Varying a nanobody against phosphoribosyl-ATP pyrophosphatase

The target is phosphoribosyl-ATP pyrophosphatase from Planctomycetota: MPEDDVLNRLMSEIHNKAAQLPEKSYTTHLIRGGVEKMGAKILEEAAEVVDAAEKSTASDNDHLVYEACDVLYHLWVLLGSRGVTVDDLRRELQRREGTSGLEEKASRKAPDAT

The starting nanobody, numbered sequentially along its chain, is: QVQLVESGGGLVQAGGSLRLSCAASGFTVSNSWMAWYRQAPGKQRELVAAIFRRDDTYYADFVKGRFTISRGNAKNTVYLQMNSLSVEDTAVYYCATMRRSNYDLEFDYWGQGTQVTVSS

Folding the sequences together gives this model.
């Protein structure tokens, strides 16, 4: 499952590009610019998401989704260049769920009906 | 319809300069990824320079600071300023763009090209 989803495939591709640094790759262009360039691009694309959200309607979010995926891509490049995996991100988000009121409430309520 | 029309090529002496222009129609160059490629006889087309959002630029290693890509947004045009030309720069130069981002720099739309010939 994790290896089959598009977010994992994108991260795997970025890991490969970080190792190989292929010529004529936009991903290589970003990585060679270092954290400063990659970070600047993330912030720039985040601003594009906000602009797209201001222009979207309840029935037409196609451009907002497009710009949001550009943020995800640029974030993935920075993270992937440092060897971060999607599993690392999932574990941190799951940790936050595990310390949430949902986990506390579930452990407090015994499943005696089962 | 996306159209790209290159101009400004010609015959120039080694050490000379040329400015290529790429007039675009059917889209706005200001936020588009634009590139210049070249193809010498018997060789594969090769990337020369690219310009991305907010004028972030890329140059092939052989450019060595001699060329500059830029936008003229008021004229919906992209330029390639070519200085210190040598015989090895002789080629047909093509302008290119893409409608959707392609992180492997695989451009979808191309002009017809403009010939640059550098004589010794």

All structures and binding effects here are computed predictions, not measurements.

The first design makes two swaps in the nanobody, R54H and R99L. Arg54, in the CDR2 loop, rests against the target's Glu44, while Arg99 in CDR3 has no lasting contact. The pair is predicted to boost binding and becomes the running best. His54 lies against the target's Glu44 and Glu48 and hydrogen-bonds to both. Leu99 finds no steady partner, so His54 is the likelier contributor, though neither swap is tested alone.

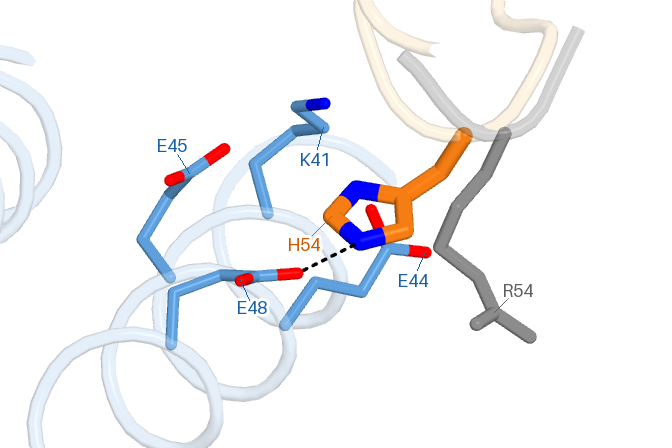
R54H beside target Glu44 and Glu48, with the old side chain gray, the new one orange and target residues blue. Here and below, any dashes link polar atoms that lie close in one sampled model; the text goes by what most predictions agree on, which may be fewer bonds.

Next come R53K and Y58M, both in CDR2. Arg53 forms salt bridges with an acidic cluster on the target (Glu45, Glu48, Glu67 and Asp70) and a backbone hydrogen bond with its Lys41. Tyr58 grazes the target's Glu23 and His29. The result is predicted to be neutral, and neither swap is kept. Lys53 preserves the salt bridges, suggesting that either positive side chain serves, and Met58 settles against His29.

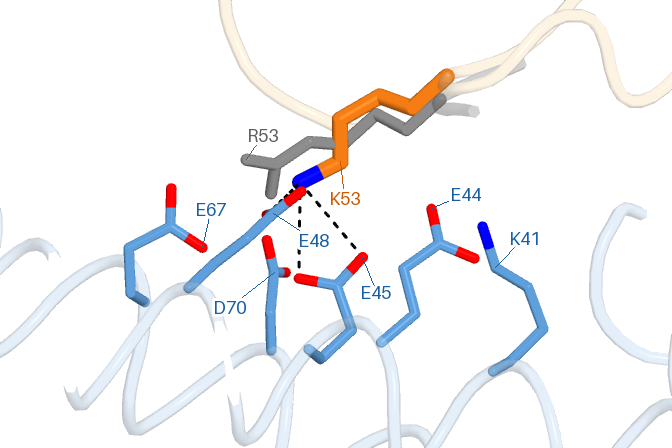
R53K among target Glu45, Glu48, Glu67 and Asp70.

W33I and R100L alter CDR1 and CDR3, where Trp33 leans on the target's Tyr26 and Arg100 brushes its Tyr66. This design is predicted to be strongly deleterious and is dropped. It has no reliable placement on the target, so its contacts are unknown, but isoleucine may be too small to replace tryptophan's broad ring.

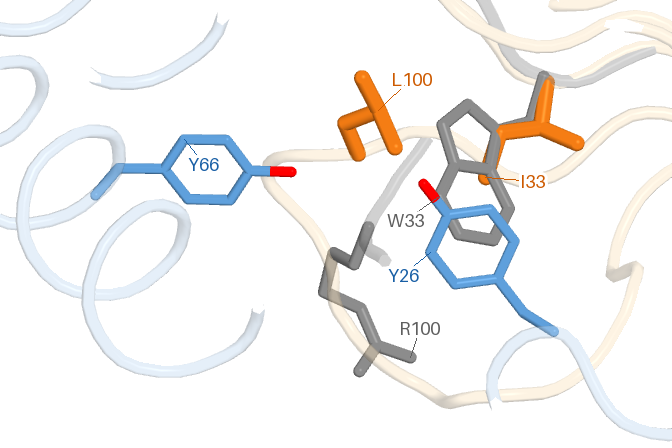
W33I and R100L overlaid on the running best, near target Tyr26 and Tyr66.

Another design combines N31S, R53N, Y103A and L105V. Asn31 has no steady contact, and Arg53 faces the acidic cluster. In CDR3, Tyr103 lies against the target's Tyr26 and Tyr73, pairs backbones with Tyr26 and hydrogen-bonds to Asp70, while Leu105 covers the target's Lys24 and Ser25. The swaps are predicted to diminish binding sharply. No dependable complex emerges, plausibly because a charge and an aromatic ring vanish together.

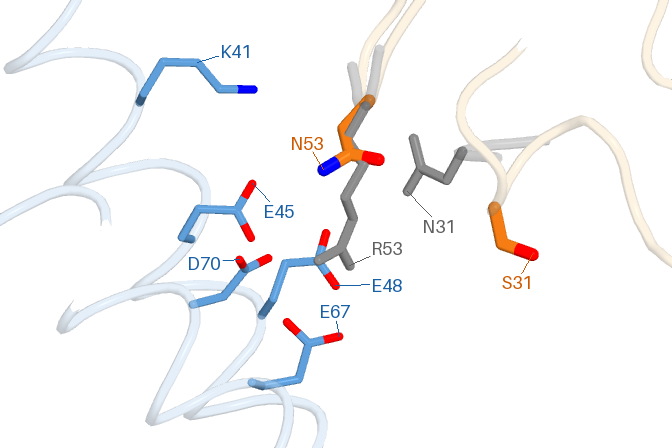
R53N and N31S overlaid on the running best, with target Glu45, Glu48, Glu67 and Asp70.

D56N is paired with R100H. Asp56 in CDR2 touches and hydrogen-bonds to the target's His29 and forms a salt bridge with its Lys37, whereas Arg100 only skims target Tyr66. A large loss of binding is predicted, with the nanobody's position unresolved. Asparagine has aspartate's shape without its charge, which points toward the lost salt bridge, although His100 could share the blame.

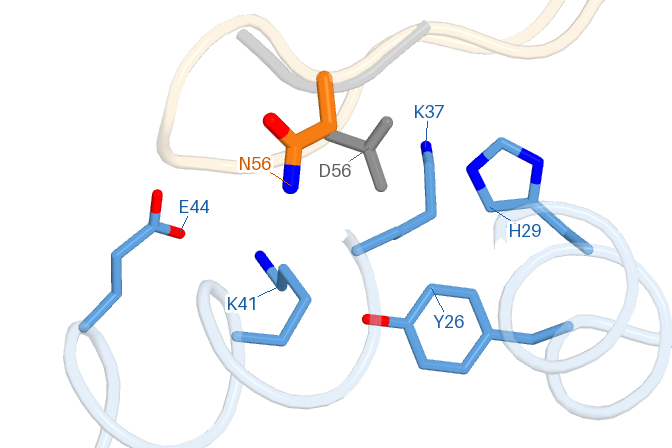
D56N overlaid on the running best, near target His29, Lys37 and Lys41.

W33V, H54Q, T57Q and D104Y span all three loops. Trp33 meets target Tyr26, His54 bonds to target Glu44 and Glu48, and Thr57 grazes target His29. Asp104 pairs with the target's Lys17, close to its like-charged Glu13. The combination is predicted to be highly deleterious. Without a trustworthy structure, lost aromatic packing and a lost salt bridge are only reasonable suspects.

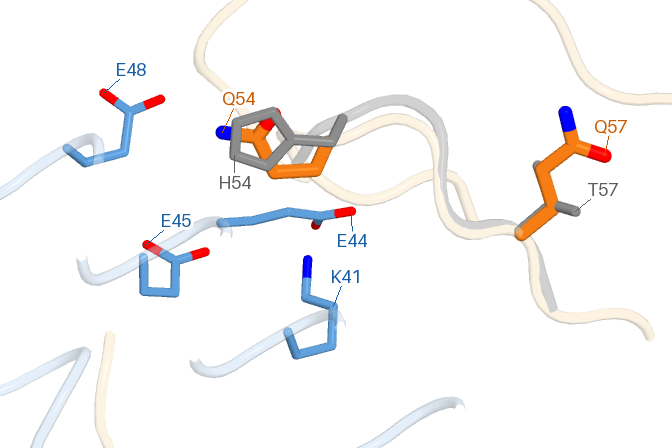
H54Q and T57Q overlaid on the running best, with target Glu44 and Glu48.

R53N returns, now with L105I. Arg53 engages the acidic cluster, and Leu105 rests on the target loop at Lys24 and Ser25. Predicted binding falls steeply, and no clear docking arrangement remains. Removing the positive charge seems the larger insult, though isoleucine's different branching may also matter.

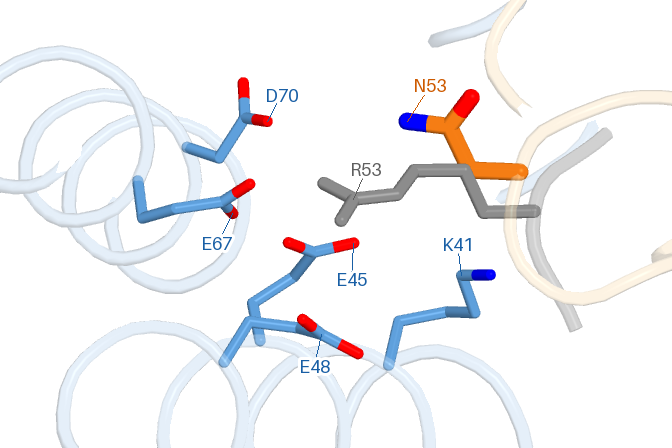
R53N with target Lys41, Glu45, Glu48, Glu67 and Asp70.

D56H and Y103F change the aspartate that holds target His29 and Lys37 and the tyrosine that hydrogen-bonds to target Asp70. Together they are predicted to diminish binding greatly. The nanobody docks differently, with His56 against the target's Glu48 and Phe103 among its Val6, Arg9, Leu10 and Glu13. The shift suggests that one or both original side chains help set its orientation.

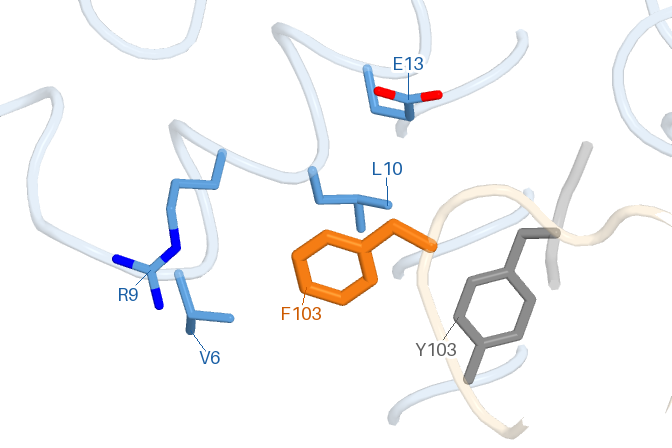
Y103F in an overlay of the two nanobodies, with target Val6, Arg9, Leu10 and Glu13.

Still built on the first design, the next carries H54F, Y58M, S101Y and E106N. His54 bonds to target Glu44 and Glu48, Tyr58 brushes target Glu23 and His29, Ser101 hydrogen-bonds to target Tyr66, and Glu106 has no steady partner. This set is predicted to be beneficial, and all four swaps enter the running best.

Phe54 spreads over the target's Glu44, Glu45 and Glu48, and Met58 sits against its His29. Tyr101 lightly touches target Tyr66 and Asp70, as Asn106 does target Lys24, while the nanobody's Tyr103 loses its bond to Asp70. Better packing may outweigh the lost hydrogen bonds, since even glutamates offer a ring some hydrocarbon surface, but no single swap can be credited.

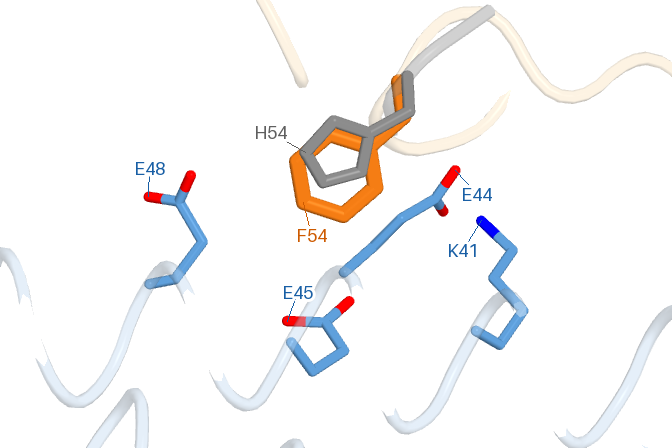
H54F beside target Glu44, Glu45 and Glu48.

F52M, F54W, D56Y and T57Y all fall in CDR2. Phe52 nestles against target Tyr26 and His29, Phe54 covers the target glutamates, and Thr57 skims His29. Asp56 holds His29 too, and now bridges to both Lys37 and Lys41 of the target. The effect is predicted to be severely deleterious, and no convincing complex forms. Added bulk may crowd the loop just as it loses a useful charge.

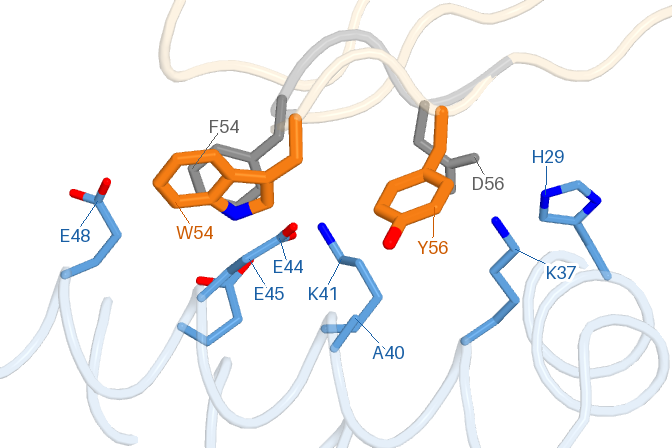
F54W and D56Y with target His29, Lys37, Lys41, Glu44 and Glu48.

With F52Y and D56S, the ring against target Tyr26 and His29 gains a hydroxyl, and the aspartate facing the target lysines becomes small and neutral. Binding is predicted to diminish markedly, leaving the placement uncertain. Serine cannot form salt bridges, and the new hydroxyl may lack room.

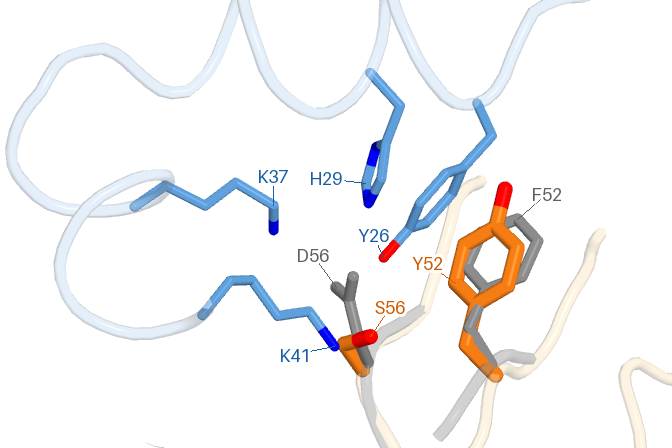
D56S and F52Y overlaid on the running best, with target Tyr26, His29, Lys37 and Lys41.

D56W and L105D replace that same aspartate and the leucine lying on target Lys24 and Ser25. These swaps are predicted to be very deleterious. No credible structure results, but the pair presumably gives up both charge pairing and nonpolar contact.

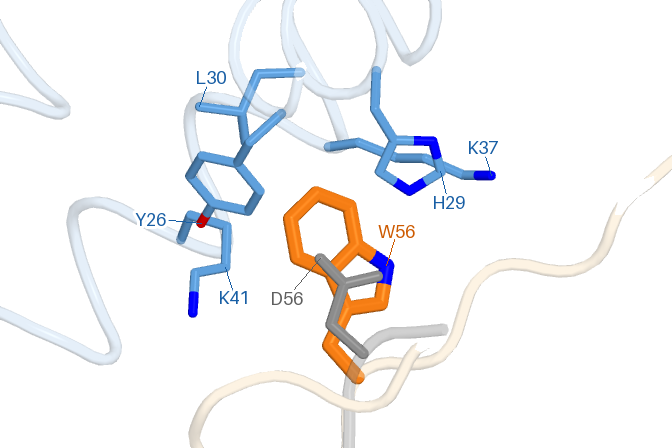
D56W among target Tyr26, His29, Leu30, Lys37 and Lys41.

In the design with F52I and D104R, the outgoing Phe52 contacts target Tyr26 and His29, and Asp104 sits near target Lys17 and Glu13. The prediction is much weaker binding, with no settled orientation. Arginine might suit Glu13 but would probably repel Lys17, and isoleucine lacks phenylalanine's flat face.

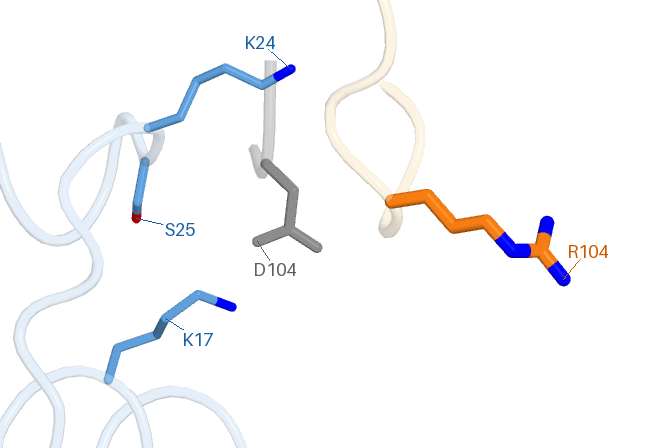
D104R overlaid on the running best, near target Lys17, Lys24 and Ser25.

F54L, D56L, M58G and Y103R arrive together. Phe54 covers the target glutamates, Asp56 pairs with the target lysines, Met58 touches target His29, and Tyr103 meets target Tyr26 and Tyr73. The design is predicted to diminish binding drastically. It cannot be placed reliably, and too much changes to single out a cause.

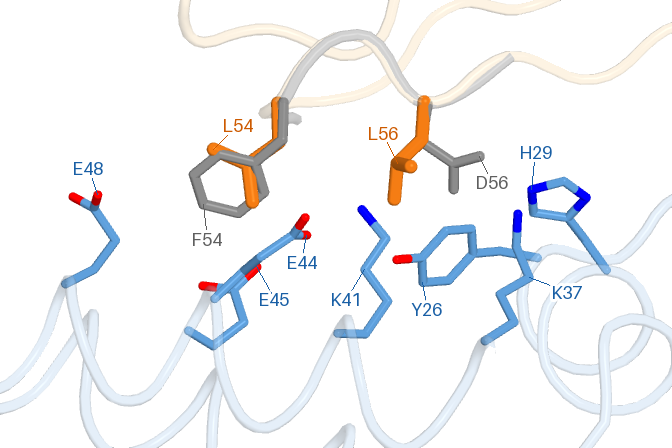
D56L and F54L overlaid on the running best, with target His29, Lys37, Glu44 and Glu48.

R53K and F54H revisit the arginine in the acidic cluster and the neighboring ring on target Glu44, Glu45 and Glu48. The pair is predicted to be neutral, so the running best stands. Lys53 retains the salt bridges, while His54 touches Glu44 and hydrogen-bonds to Glu48. Either ring seems acceptable, which cautions against crediting Phe54 for the earlier gain.

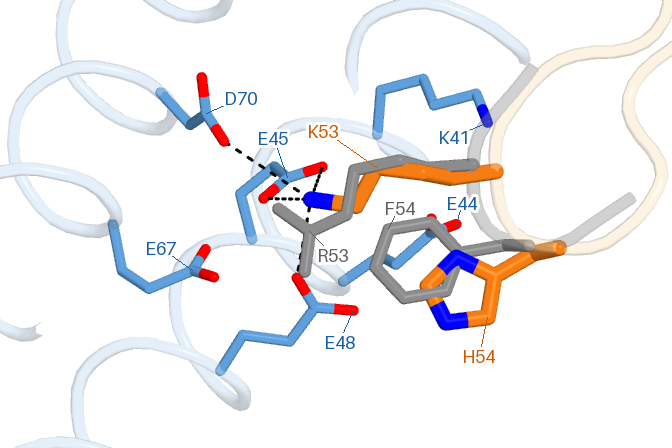
R53K and F54H with target Glu44, Glu45, Glu48, Glu67 and Asp70.

Y101P and N106D lie in CDR3, where Tyr101 only grazes target Tyr66 and Asp70, and Asn106 just reaches target Lys24. They are predicted to boost binding, and both join the running best. Pro101 fits against Tyr66, and Asp106 forms a salt bridge with Lys24. Either contact could explain the gain, and proline may also stiffen the loop.

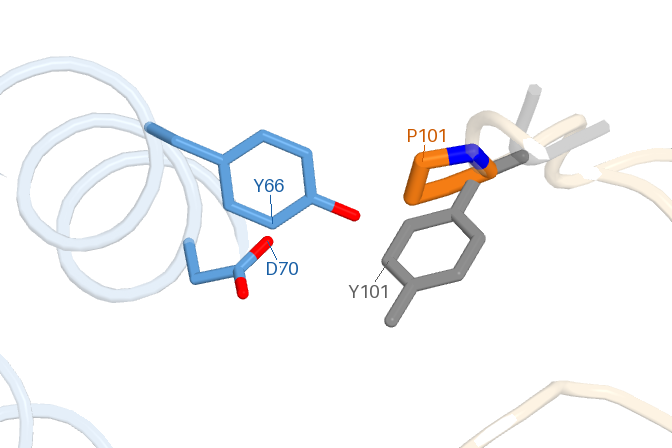
Y101P beside target Tyr66 and Asp70.

R53Q and M58D remove the charge facing the acidic cluster and put an acid where methionine meets target His29. Predicted binding drops heavily. The nanobody adopts another orientation, with Gln53 at the target's Tyr66 and Asp58 bonding to its Tyr26, His29 and Lys37. These new contacts apparently cannot make up for the original arrangement.

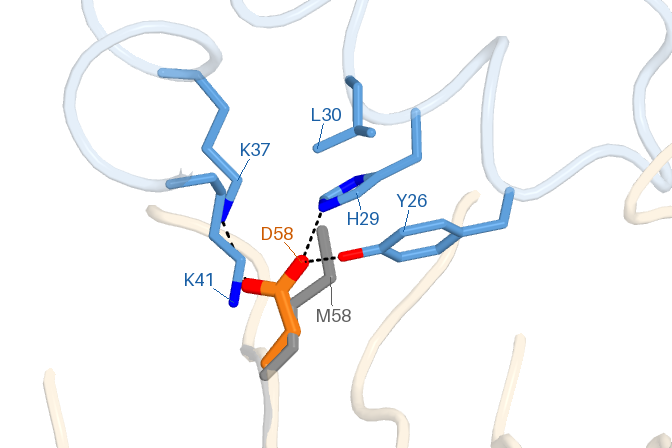
M58D in an overlay of the two nanobodies, with target Tyr26, His29 and Lys37.

F54P, D56Y, D104G and L105S affect the ring on the target glutamates, the aspartates paired with target Lys37 and Lys17, and the leucine on target Lys24 and Ser25. The set is predicted to be strongly deleterious and is discarded. No well-defined complex appears, probably because both CDR2 and CDR3 lose packing and charge.

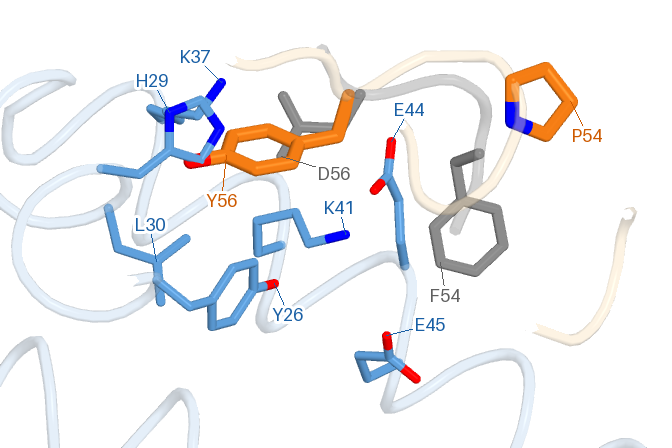
D56Y and F54P overlaid on the running best, with target His29, Lys37, Glu44 and Glu45.

The best design overall carries R54F, Y58M, R99L, S101P and E106D relative to the start, and is predicted to bind far better than it: QVQLVESGGGLVQAGGSLRLSCAASGFTVSNSWMAWYRQAPGKQRELVAAIFRFDDTMYADFVKGRFTISRGNAKNTVYLQMNSLSVEDTAVYYCATMLRPNYDLDFDYWGQGTQVTVSS

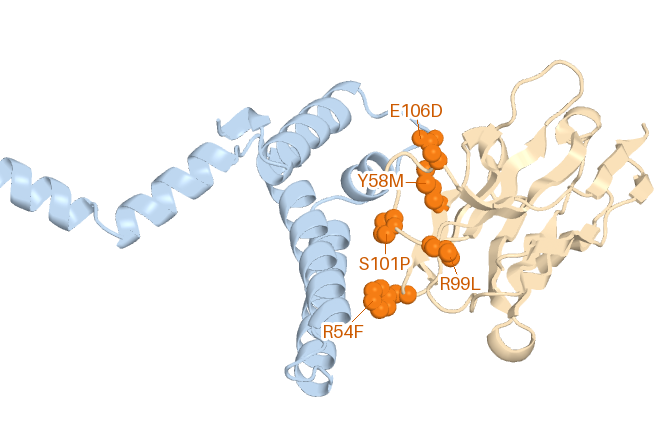
The whole final complex, with the target pale blue, the nanobody pale orange and side chains that differ from the start as orange spheres.

The predictions favor a binder that matches this target's charges patch by patch. Nanobody position 53 needs arginine or lysine for the acidic cluster, while aspartates at 56, 104 and 106 meet the target's Lys37, Lys17 and Lys24, respectively. They also favor the nanobody's aromatic Trp33, Phe52 and Tyr103 around target Tyr26, with Leu105 on the adjoining target loop. Phenylalanine or histidine suits position 54, and the best design places Met58 on target His29 and Pro101 on target Tyr66.

The changes to avoid, by these predictions, are neutralizing position 53, replacing Asp56 or Asp104, and disturbing the aromatic trio or Leu105. Every design that does so fares much worse, although each carries several swaps, so the cost of any one remains an inference.